Nanobody mutations against an HTH gntR-type domain-containing protein

The site on this HTH gntR-type domain-containing protein mixes acidic, basic and nonpolar side chains across helices and loops. A binder must cover the nonpolar surface while compensating any polar groups that it cuts off from water.

Target sequence: MIRRSTLRSQIASALRDEILAGRLATGRPFTVKEIAEQYGVSATPVREALVDLAAQGLLDIEQHRGFRVREYTLQDYREMCDARRLVVDSLFRDDGPGPRSGADAGAGSGSEAGDDAGGAAGAGSSGGARTGPLSAVDPAALASVRRRADAAQRAARAGDLDVLIAYDLRFWRELSGLLGNSHICDFLDRLRVQCWVYAVPQLRARPRLCGRLWAGHGALLDAVEAGDGAAAREIIASYDAHALAQVEEAAGEVRGRPDEGPEGP

Starting nanobody: QGQLVESGGGLVQPGGSLRLSCADAGDAFRNSTLAWYRQAPGKERELVARIYVFGGTRYADFVKGRFTISRDNAKSTLYLQMNSLKPEDTAMYYCARYDLGSGPYEYWGQGTRVTVSA

Computed backbone of the complex, before any changes:
Amino acid sequence: MIRRSTLRSQIASALRDEILAGRLATGRPFTVKEIAEQYGVSATPVREALVDLAAQGLLDIEQHRGFRVREYTLQDYREMCDARRLVVDSLFRDDGPGPRSGADAGAGSGSEAGDDAGGAAGAGSSGGARTGPLSAVDPAALASVRRRADAAQRAARAGDLDVLIAYDLRFWRELSGLLGNSHICDFLDRLRVQCWVYAVPQLRARPRLCGRLWAGHGALLDAVEAGDGAAAREIIASYDAHALAQVEEAAGEVRGRPDEGPEGP
Amino acid sequence: QGQLVESGGGLVQPGGSLRLSCADAGDAFRNSTLAWYRQAPGKERELVARIYVFGGTRYADFVKGRFTISRDNAKSTLYLQMNSLKPEDTAMYYCARYDLGSGPYEYWGQGTRVTVSA
């Protein structure tokens, strides 16, 4: 019997990449047979991959066993960004730097995420222990997150949306993995992918993205490494506001004309 | 995992053509997005062209229709047809295998040198 677990995952990844690259338009259905022909493999691993993507909210299952890229509205996007912000914000509130110093009794009460914070031994008012303890994290893992941040920033500045999305998703997943709670991380990762599914067609309709994409990944990582939860929260809020502004501009207006230049507001 | 091997580079005069090839010894070729990047001395790598699993393409602005990326899944080979070459195209050219949505973007070839000089 041939094992297909890695093939299923590879097919799911390739399709996710096509969705995130904007190559599978939201209004165009497709079948298991069409995808299986493209990969030269049997329908079973393809069907499994497509079901996985549907469960992640990227596809809808159509009548007659077809699939379609799920269509989100601008209002869906706003609500997804709000939910994402609320959950991400909570990752930094429980580790509050001042009151959670090792001298305080509150120790974050979280069993948790706060074991470093409580363990900060009261060295100072800044707990930052959950974010500050990046010194206890494998240096290779931290270097990986930094590499993702640097690549994302360069791609954003260059207007290379494909590379930006790939490194943005990897940056957030790896950073969230260092900050704790795998259930929150999985939720945020799924929600971030769904946000990109909406945003990609809107952004690609614009002829010039150079200089218009958010490039704050390095600054965010710097704040997290410093244990500065307030700065991290401000940077994340800036990310969310920027993302929403970009898709609202794209969804509601004229594509950039050649004589308008790259100048955005 | 397999190795990516570039070939076809060389010295060419301005206005000339070269065809770069990238052979993939691994088994992930047909399920991956593939790209050509280049790096001139003292500069960072930059995208030249990308081809997606289902055949869509994207090109850097500086390409301006001069280059064509293609793939042959049966031969596990990626190509870059480069026409109307200019001195600023002088660089090491690398092929890369990407998984844009997950997996690493760490599978690069060793590169092939293209020199365009009068």
């Amino acid at each position: 019997m041939i094992r297909r677990s890695t093939l299923r995952s590879q097919i799911a990844s390739a399709l996710r990449d096509e969705i995130l690259a904007g190559r599978l338009a939201t209004g165009r259905p497709f079948t298991v047979k069409e995808i299986a022909e493209q990969y030269g493999v049997s329908a079973t691993p393809v069907r499994e991959a497509l079901v996985d993507l549907a469960a992640q909210g990227l596809l809808d299952i159509e009548q007659h066993r077809g699939f379609r890229v799920r269509e989100y509205t601008l209002q869906d996007y706003r609500e997804m960004c709000d939910a994402r912000r609320l959950v991400v914000d909570s990752l930094f509130r429980d580790d509050g730097p001042g009151p959670r110093s090792g001298a305080d009794a509150g120790a974050g009460s979280g069993s948790e995420a706060g074991d470093d914070a409580g363990g900060a031994a009261g060295a100072g008012s800044s707990g930052g222990a959950r974010t500050g303890p990046l010194s206890a994290v494998d240096p290779a893992a931290l270097a990986s997150v930094r590499r993702r941040a640097d690549a994302a920033q360069r791609a954003a500045r260059a207007g290379d949306l494909d590379v930006l999305i790939a490194y943005d998703l990897r940056f957030w997943r790896e950073l969230s993995g260092l900050l704790g709670n795998s259930h929150i991380c999985d939720f945020l990762d799924r929600l971030r992918v769904q946000c990109w599914v909406y945003a990609v067609p809107q952004l690609r309709a614009r002829p010039r993205l150079c200089g218009r994409l958010w490039a704050g990944h390095g600054a965010l990582l710097d704040a997290v490494e410093a244990g500065d939860g307030a700065a991290a929260r401000e940077i994340i809020a800036s990310y969310d506001a920027h993302a929403l502004a970009q898709v609202e501009e794209a969804a509601g207006e004229v594509r950039g004309r050649p004589d308008e230049g790259p100048e955005g507001p | 995992q397999g190795q990516l091997v570039e070939s076809g580079g060389g010295l060419v005069q301005p206005g000339g053509s070269l065809r770069l090839s990238c052979a993939d010894a691994g088994d992930a070729f047909r399920n991956s997005t593939l790209a050509w990047y280049r790096q001139a001395p003292g500069k960072e790598r930059e995208l030249v062209a990308r081809i997606y699993v289902f055949g869509g393409t994207r090109y850097a602005d500086f390409v301006k229709g001069r280059f064509t990326i293609s793939r042959d899944n049966a031969k596990s080979t990626l190509y870059l047809q480069m026409n109307s070459l200019k001195p600023e195209d002088t660089a090491m050219y690398y092929c890369a295998r990407y998984d844009l949505g997950s997996g690493p973007y760490e599978y690069w070839g060793q590169g092939t040198r293209v020199t365009v000089s009068a």

All structures and effects here are computed, and none has been confirmed by experiment. Residues are numbered sequentially along each chain, without an antibody scheme. Each mutant is built on and compared with the reference, the best design so far.

1. Q: What does F54Y, in CDR2, do to the starting nanobody? A: It is predicted to be harmful. The mutation adds a hydroxyl to the ring, but neither design can be placed reliably on the target, so contacts cannot explain the result. The start remains the reference.

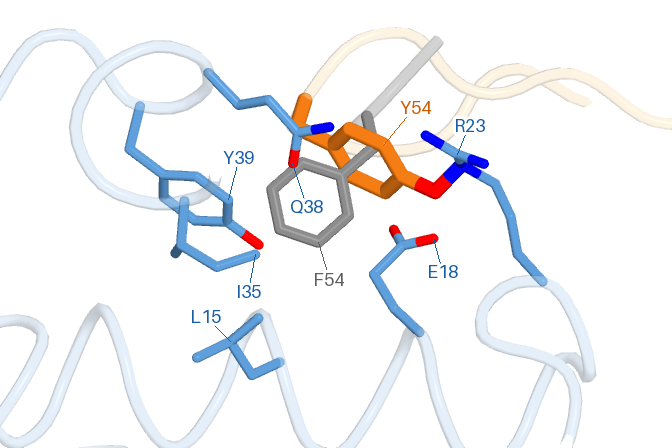
F54Y near target Glu18, Gln38 and Tyr39, with the old side chain gray, the new one orange and target residues blue. Here and below, any dashes link polar atoms that lie close in one sampled model; the discussion ignores those that don't recur across predictions.

2. Q: How does N31F, in CDR1, fare? A: This mutation is predicted to be helpful and is carried forward. With Asn31 the binder's placement is uncertain, whereas Phe31 settles against target Leu7, Gln10, Ile11, Tyr39 and Val41. This largely nonpolar patch probably suits an aromatic ring better than a small polar amide.

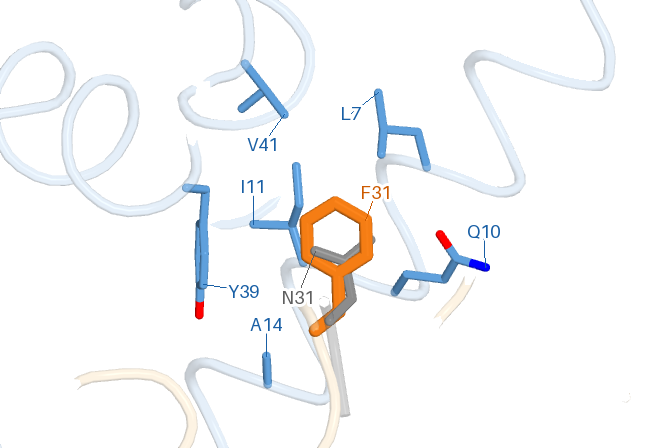
N31F with target Leu7, Gln10, Ile11, Tyr39 and Val41.

3. Q: What follows from V53N, in CDR2? A: It is predicted to be helpful, and the mutant becomes the reference. Val53 rests on target Ala14 and Tyr39, with a backbone hydrogen bond to target Glu18. Asn53 keeps these contacts and adds hydrogen bonds to Glu18, Tyr39 and the backbone of Ala14. The amide seems to satisfy polar groups that valine can only cover. Elsewhere, binder Phe31 reaches target Ala14 and binder Phe54 gains a backbone hydrogen bond to target Glu18, while binder Asp99 loses its bond to target Ser13.

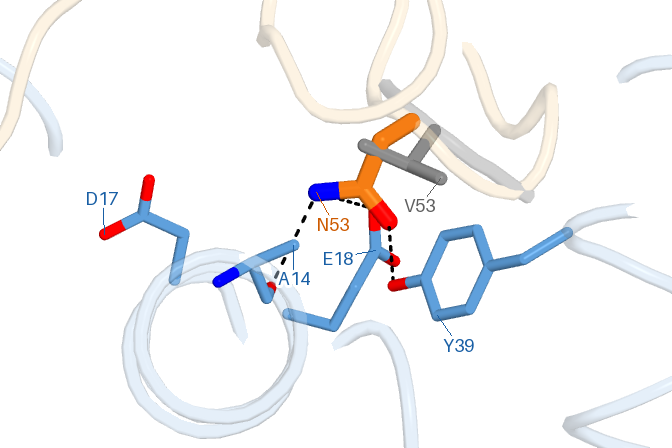
V53N with target Ala14, Glu18 and Tyr39.

4. Q: What is the effect of G56E, in CDR2? A: The change is predicted to be harmful and is dropped. Gly56 only grazes target Arg23, and Glu56 lies against it without forming a salt bridge. Binder Phe54 loses contact with target Leu15 and its backbone bond to target Glu18. Replacing a flexible glycine may disturb the loop more than the new contact repays.

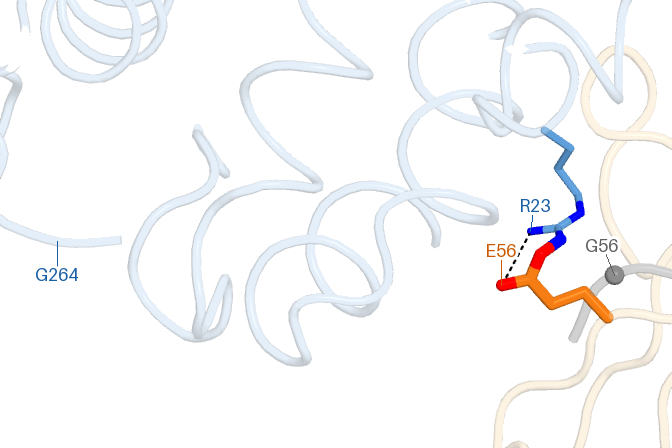
G56E with target Arg23.

5. Q: How does R50I, in CDR2, compare with the reference? A: It is predicted to be harmful, so Arg50 stays. The arginine forms salt bridges with target Asp160 and Asp162, while isoleucine finds no lasting contact. The binder also shifts, separating its Tyr52 from target Ala21. Losing the positive charge beside two carboxylates is the likely cost.

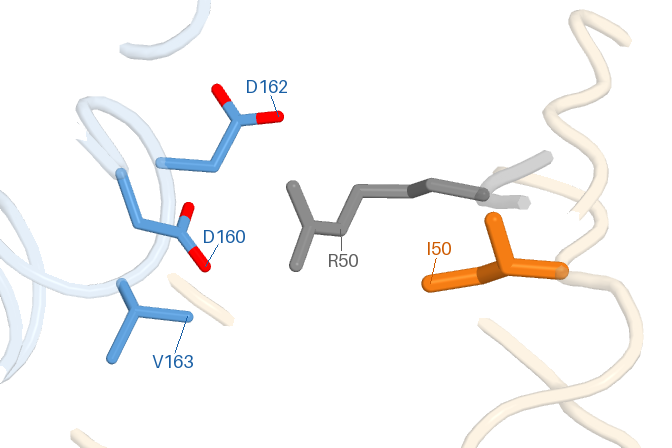
R50I with target Asp160, Asp162 and Val163.

6. Q: What happens with Y105V, in CDR3? A: The mutation is predicted to be harmless, with no clear gain, and the reference stands. Tyr105 only brushes target Tyr167 here, whereas Val105 sits against target Ala166, Tyr167 and Arg170. Hydrogen bonds appear elsewhere, though binder Pro104 loses contact with target Tyr167. Added contacts need not make a better design.

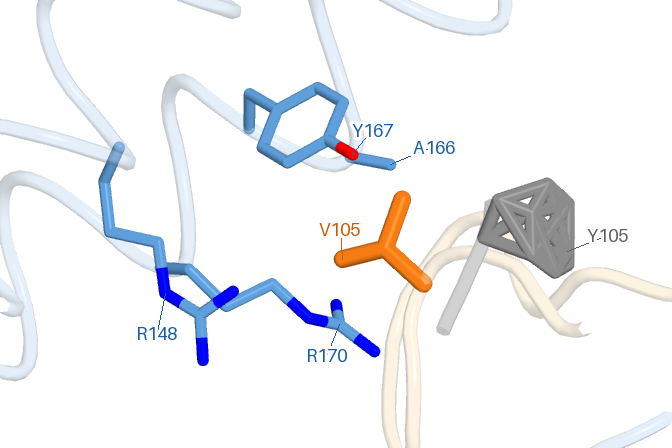
Y105V with target Ala166, Tyr167 and Arg170, the old binder overlaid on the new pose.

7. Q: What does R50G do in CDR2? A: It is predicted to be harmful and is not kept. Glycine gives up both salt bridges and has no stable hold on the target. Binder Arg58 now pairs with target Asp160, apparently without making up the loss. Since both a bulky and a minimal replacement fall short, arginine's charge and reach probably matter.

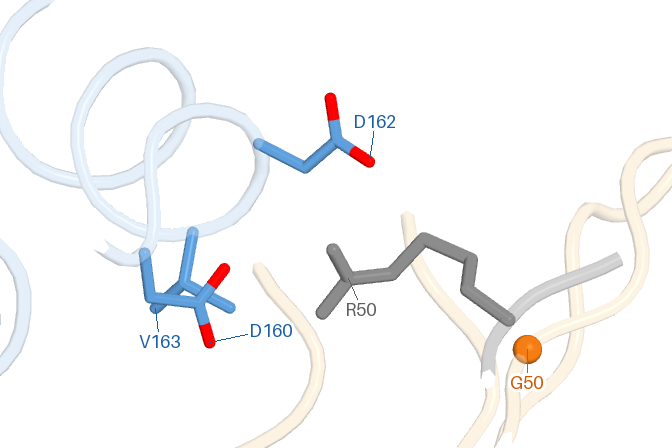
R50G with target Asp160, Asp162 and Val163.

8. Q: How does the CDR2 mutant Y52K fare? A: The mutation is predicted to be very harmful, and Tyr52 is retained. Its ring lies against target Ala21, Arg23 and Asp162, and it hydrogen-bonds to Asp162. With lysine, the binder no longer has a dependable placement. A flexible cation may replace the flat ring poorly, particularly beside the positive target Arg23.

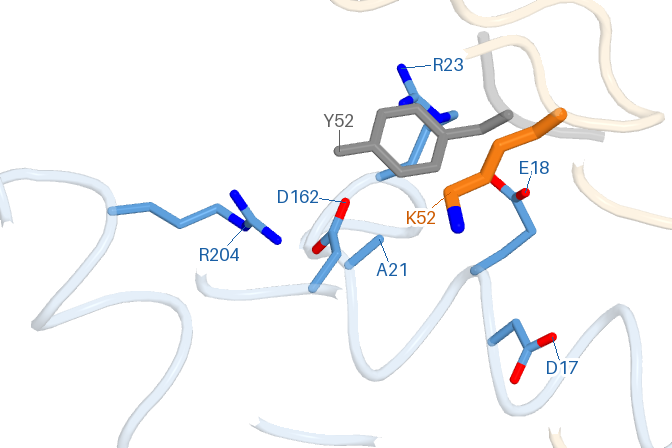
Y52K with target Ala21, Arg23 and Asp162.

9. Q: What comes of F54T, in CDR2? A: This one is predicted to be neutral, leaving the reference unchanged. Phe54 touches target Leu15, Glu18, Leu24, Ile35, Gln38 and Tyr39. Thr54 reaches only Glu18, Gln38 and Tyr39, but keeps the backbone bond to Glu18 and adds hydrogen bonds to Glu18 and Gln38. These polar gains may offset the lost nonpolar contact.

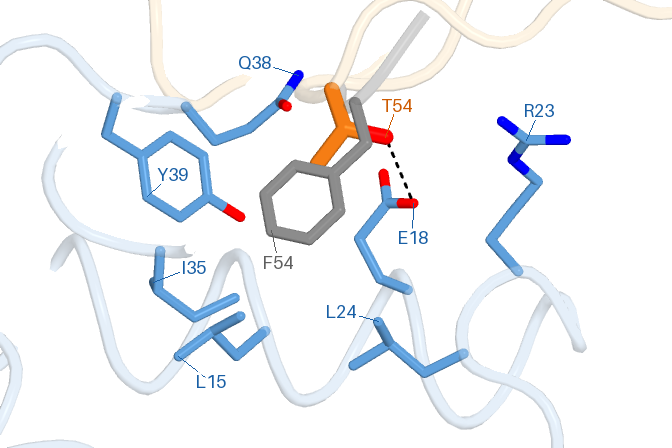
F54T with target Leu15, Glu18, Leu24, Ile35, Gln38 and Tyr39.

10. Q: Where does P104L, in CDR3, leave the design? A: About where it was: the mutation is predicted to be harmless and is not adopted. Pro104 meets target Val163, Ala166 and Tyr167, and Leu104 keeps the latter two. Binder Glu106 gains a hydrogen bond to target Tyr167. Proline's rigid ring appears dispensable here.

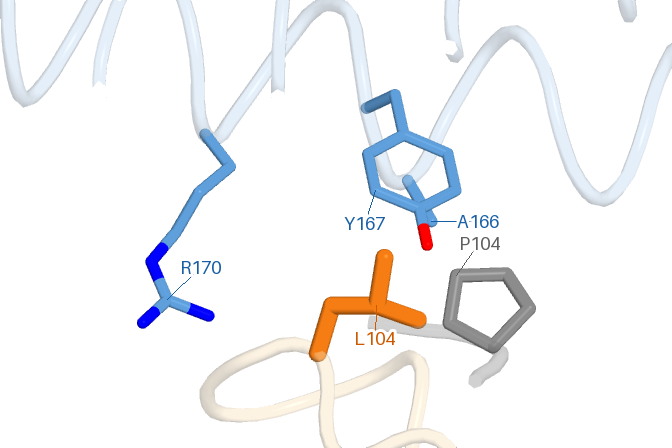
P104L with target Ala166, Tyr167 and Arg170, the old binder overlaid on the new pose.

11. Q: What is the effect of F54L, in CDR2? A: It is predicted to be helpful and joins the reference. Leu54 keeps the backbone bond to target Glu18 and rests against Glu18, Gln38 and Tyr39, giving up the ring's contacts with target Leu15, Leu24 and Ile35. As with threonine, the ring seems unnecessary, but the contacts do not explain why leucine comes out ahead.

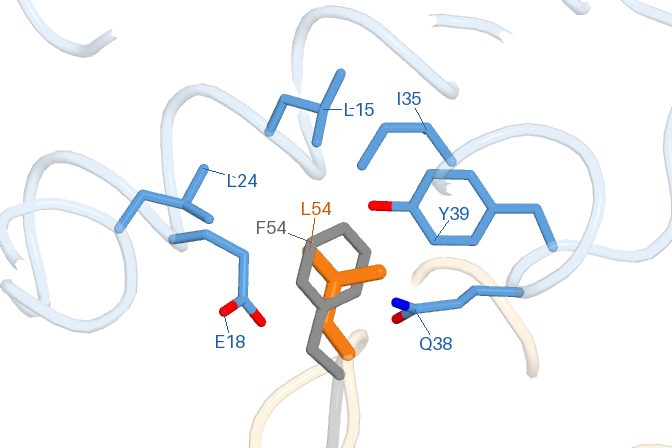
F54L with target Leu15, Glu18, Leu24, Ile35, Gln38 and Tyr39.

12. Q: What happens with S102P, in CDR3? A: Proline is predicted to be helpful and is carried forward. Ser102 makes a backbone hydrogen bond to target Arg170, whereas Pro102 merely skims target Arg3. However, binder Gly101 and Gly103 now both make backbone bonds to target Arg170. Binder Leu100 trades target Ala166 for Ser13, and binder Pro104 leaves target Ala166 and Tyr167. Proline restricts the backbone and may favor a loop shape that presents its neighbors to the arginine.

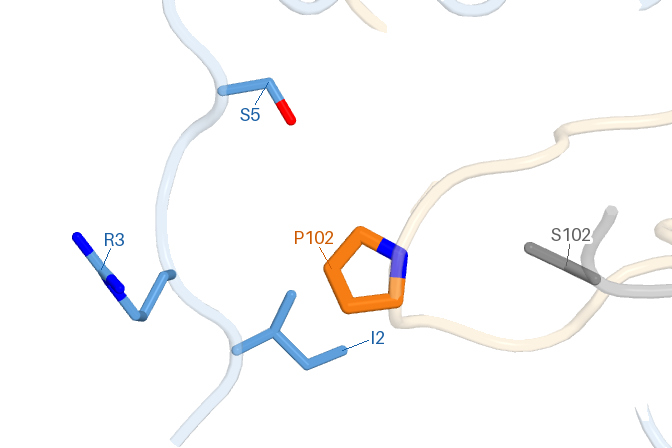
S102P with target Ile2, Arg3 and Ser5, the old binder overlaid on the new pose.

13. Q: How does Y52F, in CDR2, compare with the reference? A: It is predicted to be harmful, so tyrosine stays. Phe52 preserves the packing against target Ala21, Arg23 and Asp162 but cannot make the hydrogen bond to Asp162. Only the hydroxyl is removed, which suggests that this bond contributes in its own right.

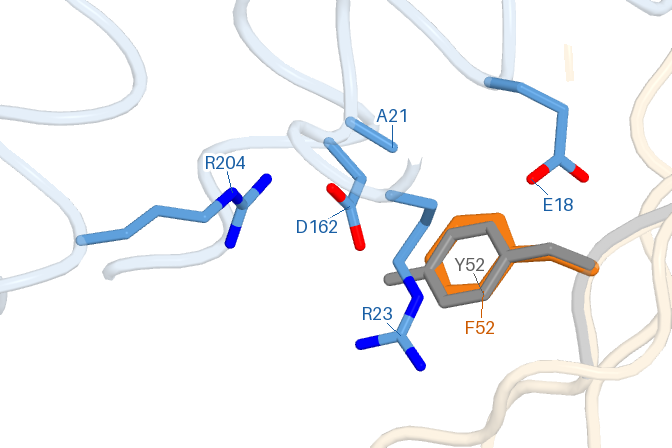
Y52F with target Ala21, Arg23 and Asp162.

14. Q: What follows from R58A, in CDR2? A: The change is predicted to be neutral, and the reference holds. Arg58 forms a salt bridge with target Asp162 but also lies near the positive target Arg23 and Arg204. Ala58 scarcely reaches Arg23, to which binder Thr57 gains a backbone hydrogen bond. Lost attraction and relieved repulsion may roughly cancel.

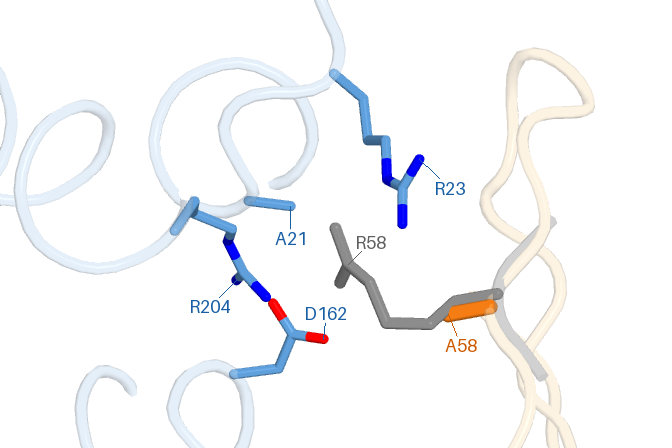
R58A with target Arg23, Asp162 and Arg204.

15. Q: What does Y105L do in CDR3? A: It is predicted to be harmful and is set aside. In this reference Tyr105 lies against target Ala166, Tyr167 and Arg170, as does Leu105 in the mutant. The losses are elsewhere: binder Tyr98 leaves target Val163, and binder Leu100 leaves target Ser13. The cost may therefore come through the loop's arrangement. Valine is tolerated in an earlier reference, so a general need for tyrosine does not follow.

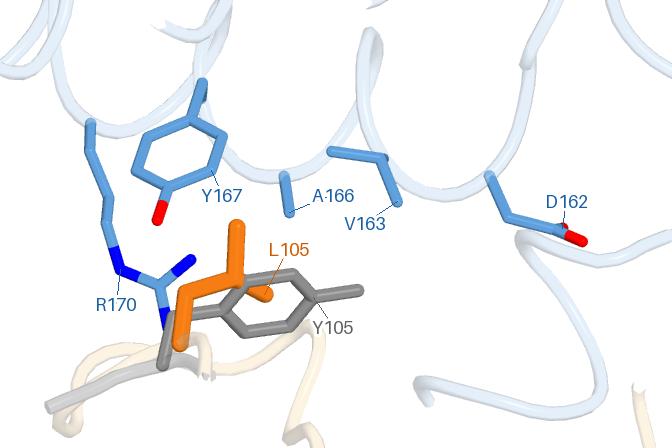
Y105L with target Val163, Ala166, Tyr167 and Arg170.

The best design carries N31F, V53N, F54L and S102P. It is predicted to be far better than the start, with a confidently modelled interface.

Final sequence: QGQLVESGGGLVQPGGSLRLSCADAGDAFRFSTLAWYRQAPGKERELVARIYNLGGTRYADFVKGRFTISRDNAKSTLYLQMNSLKPEDTAMYYCARYDLGPGPYEYWGQGTRVTVSA

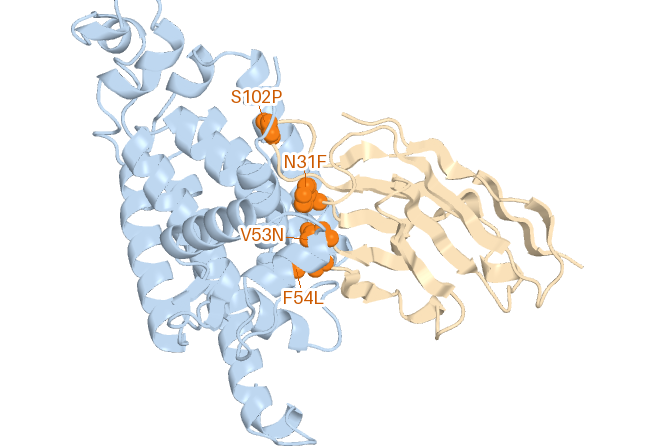
The final complex, with the target pale blue, the binder pale orange and side chains that differ from the start as orange spheres.

Against this target, the predictions favor a nonpolar ring at binder position 31, covering target Leu7, Ile11 and Tyr39. They favor a hydrogen-bonding amide at binder position 53 and leucine at 54, both beside target Glu18 and Tyr39. The acidic patch of target Asp160 and Asp162 is best served by arginine at binder position 50 and tyrosine, with its hydroxyl, at 52. In CDR3, Pro102 is preferred, with its flanking glycines bonding through their backbones to target Arg170.

Binder positions 58 and 104 tolerate the replacements tried, while the result at 105 varies with the side chain or its setting. The predictions argue against removing the charge at 50, putting lysine or phenylalanine at 52, replacing Gly56 with glutamate, or placing leucine at 105 in the final loop.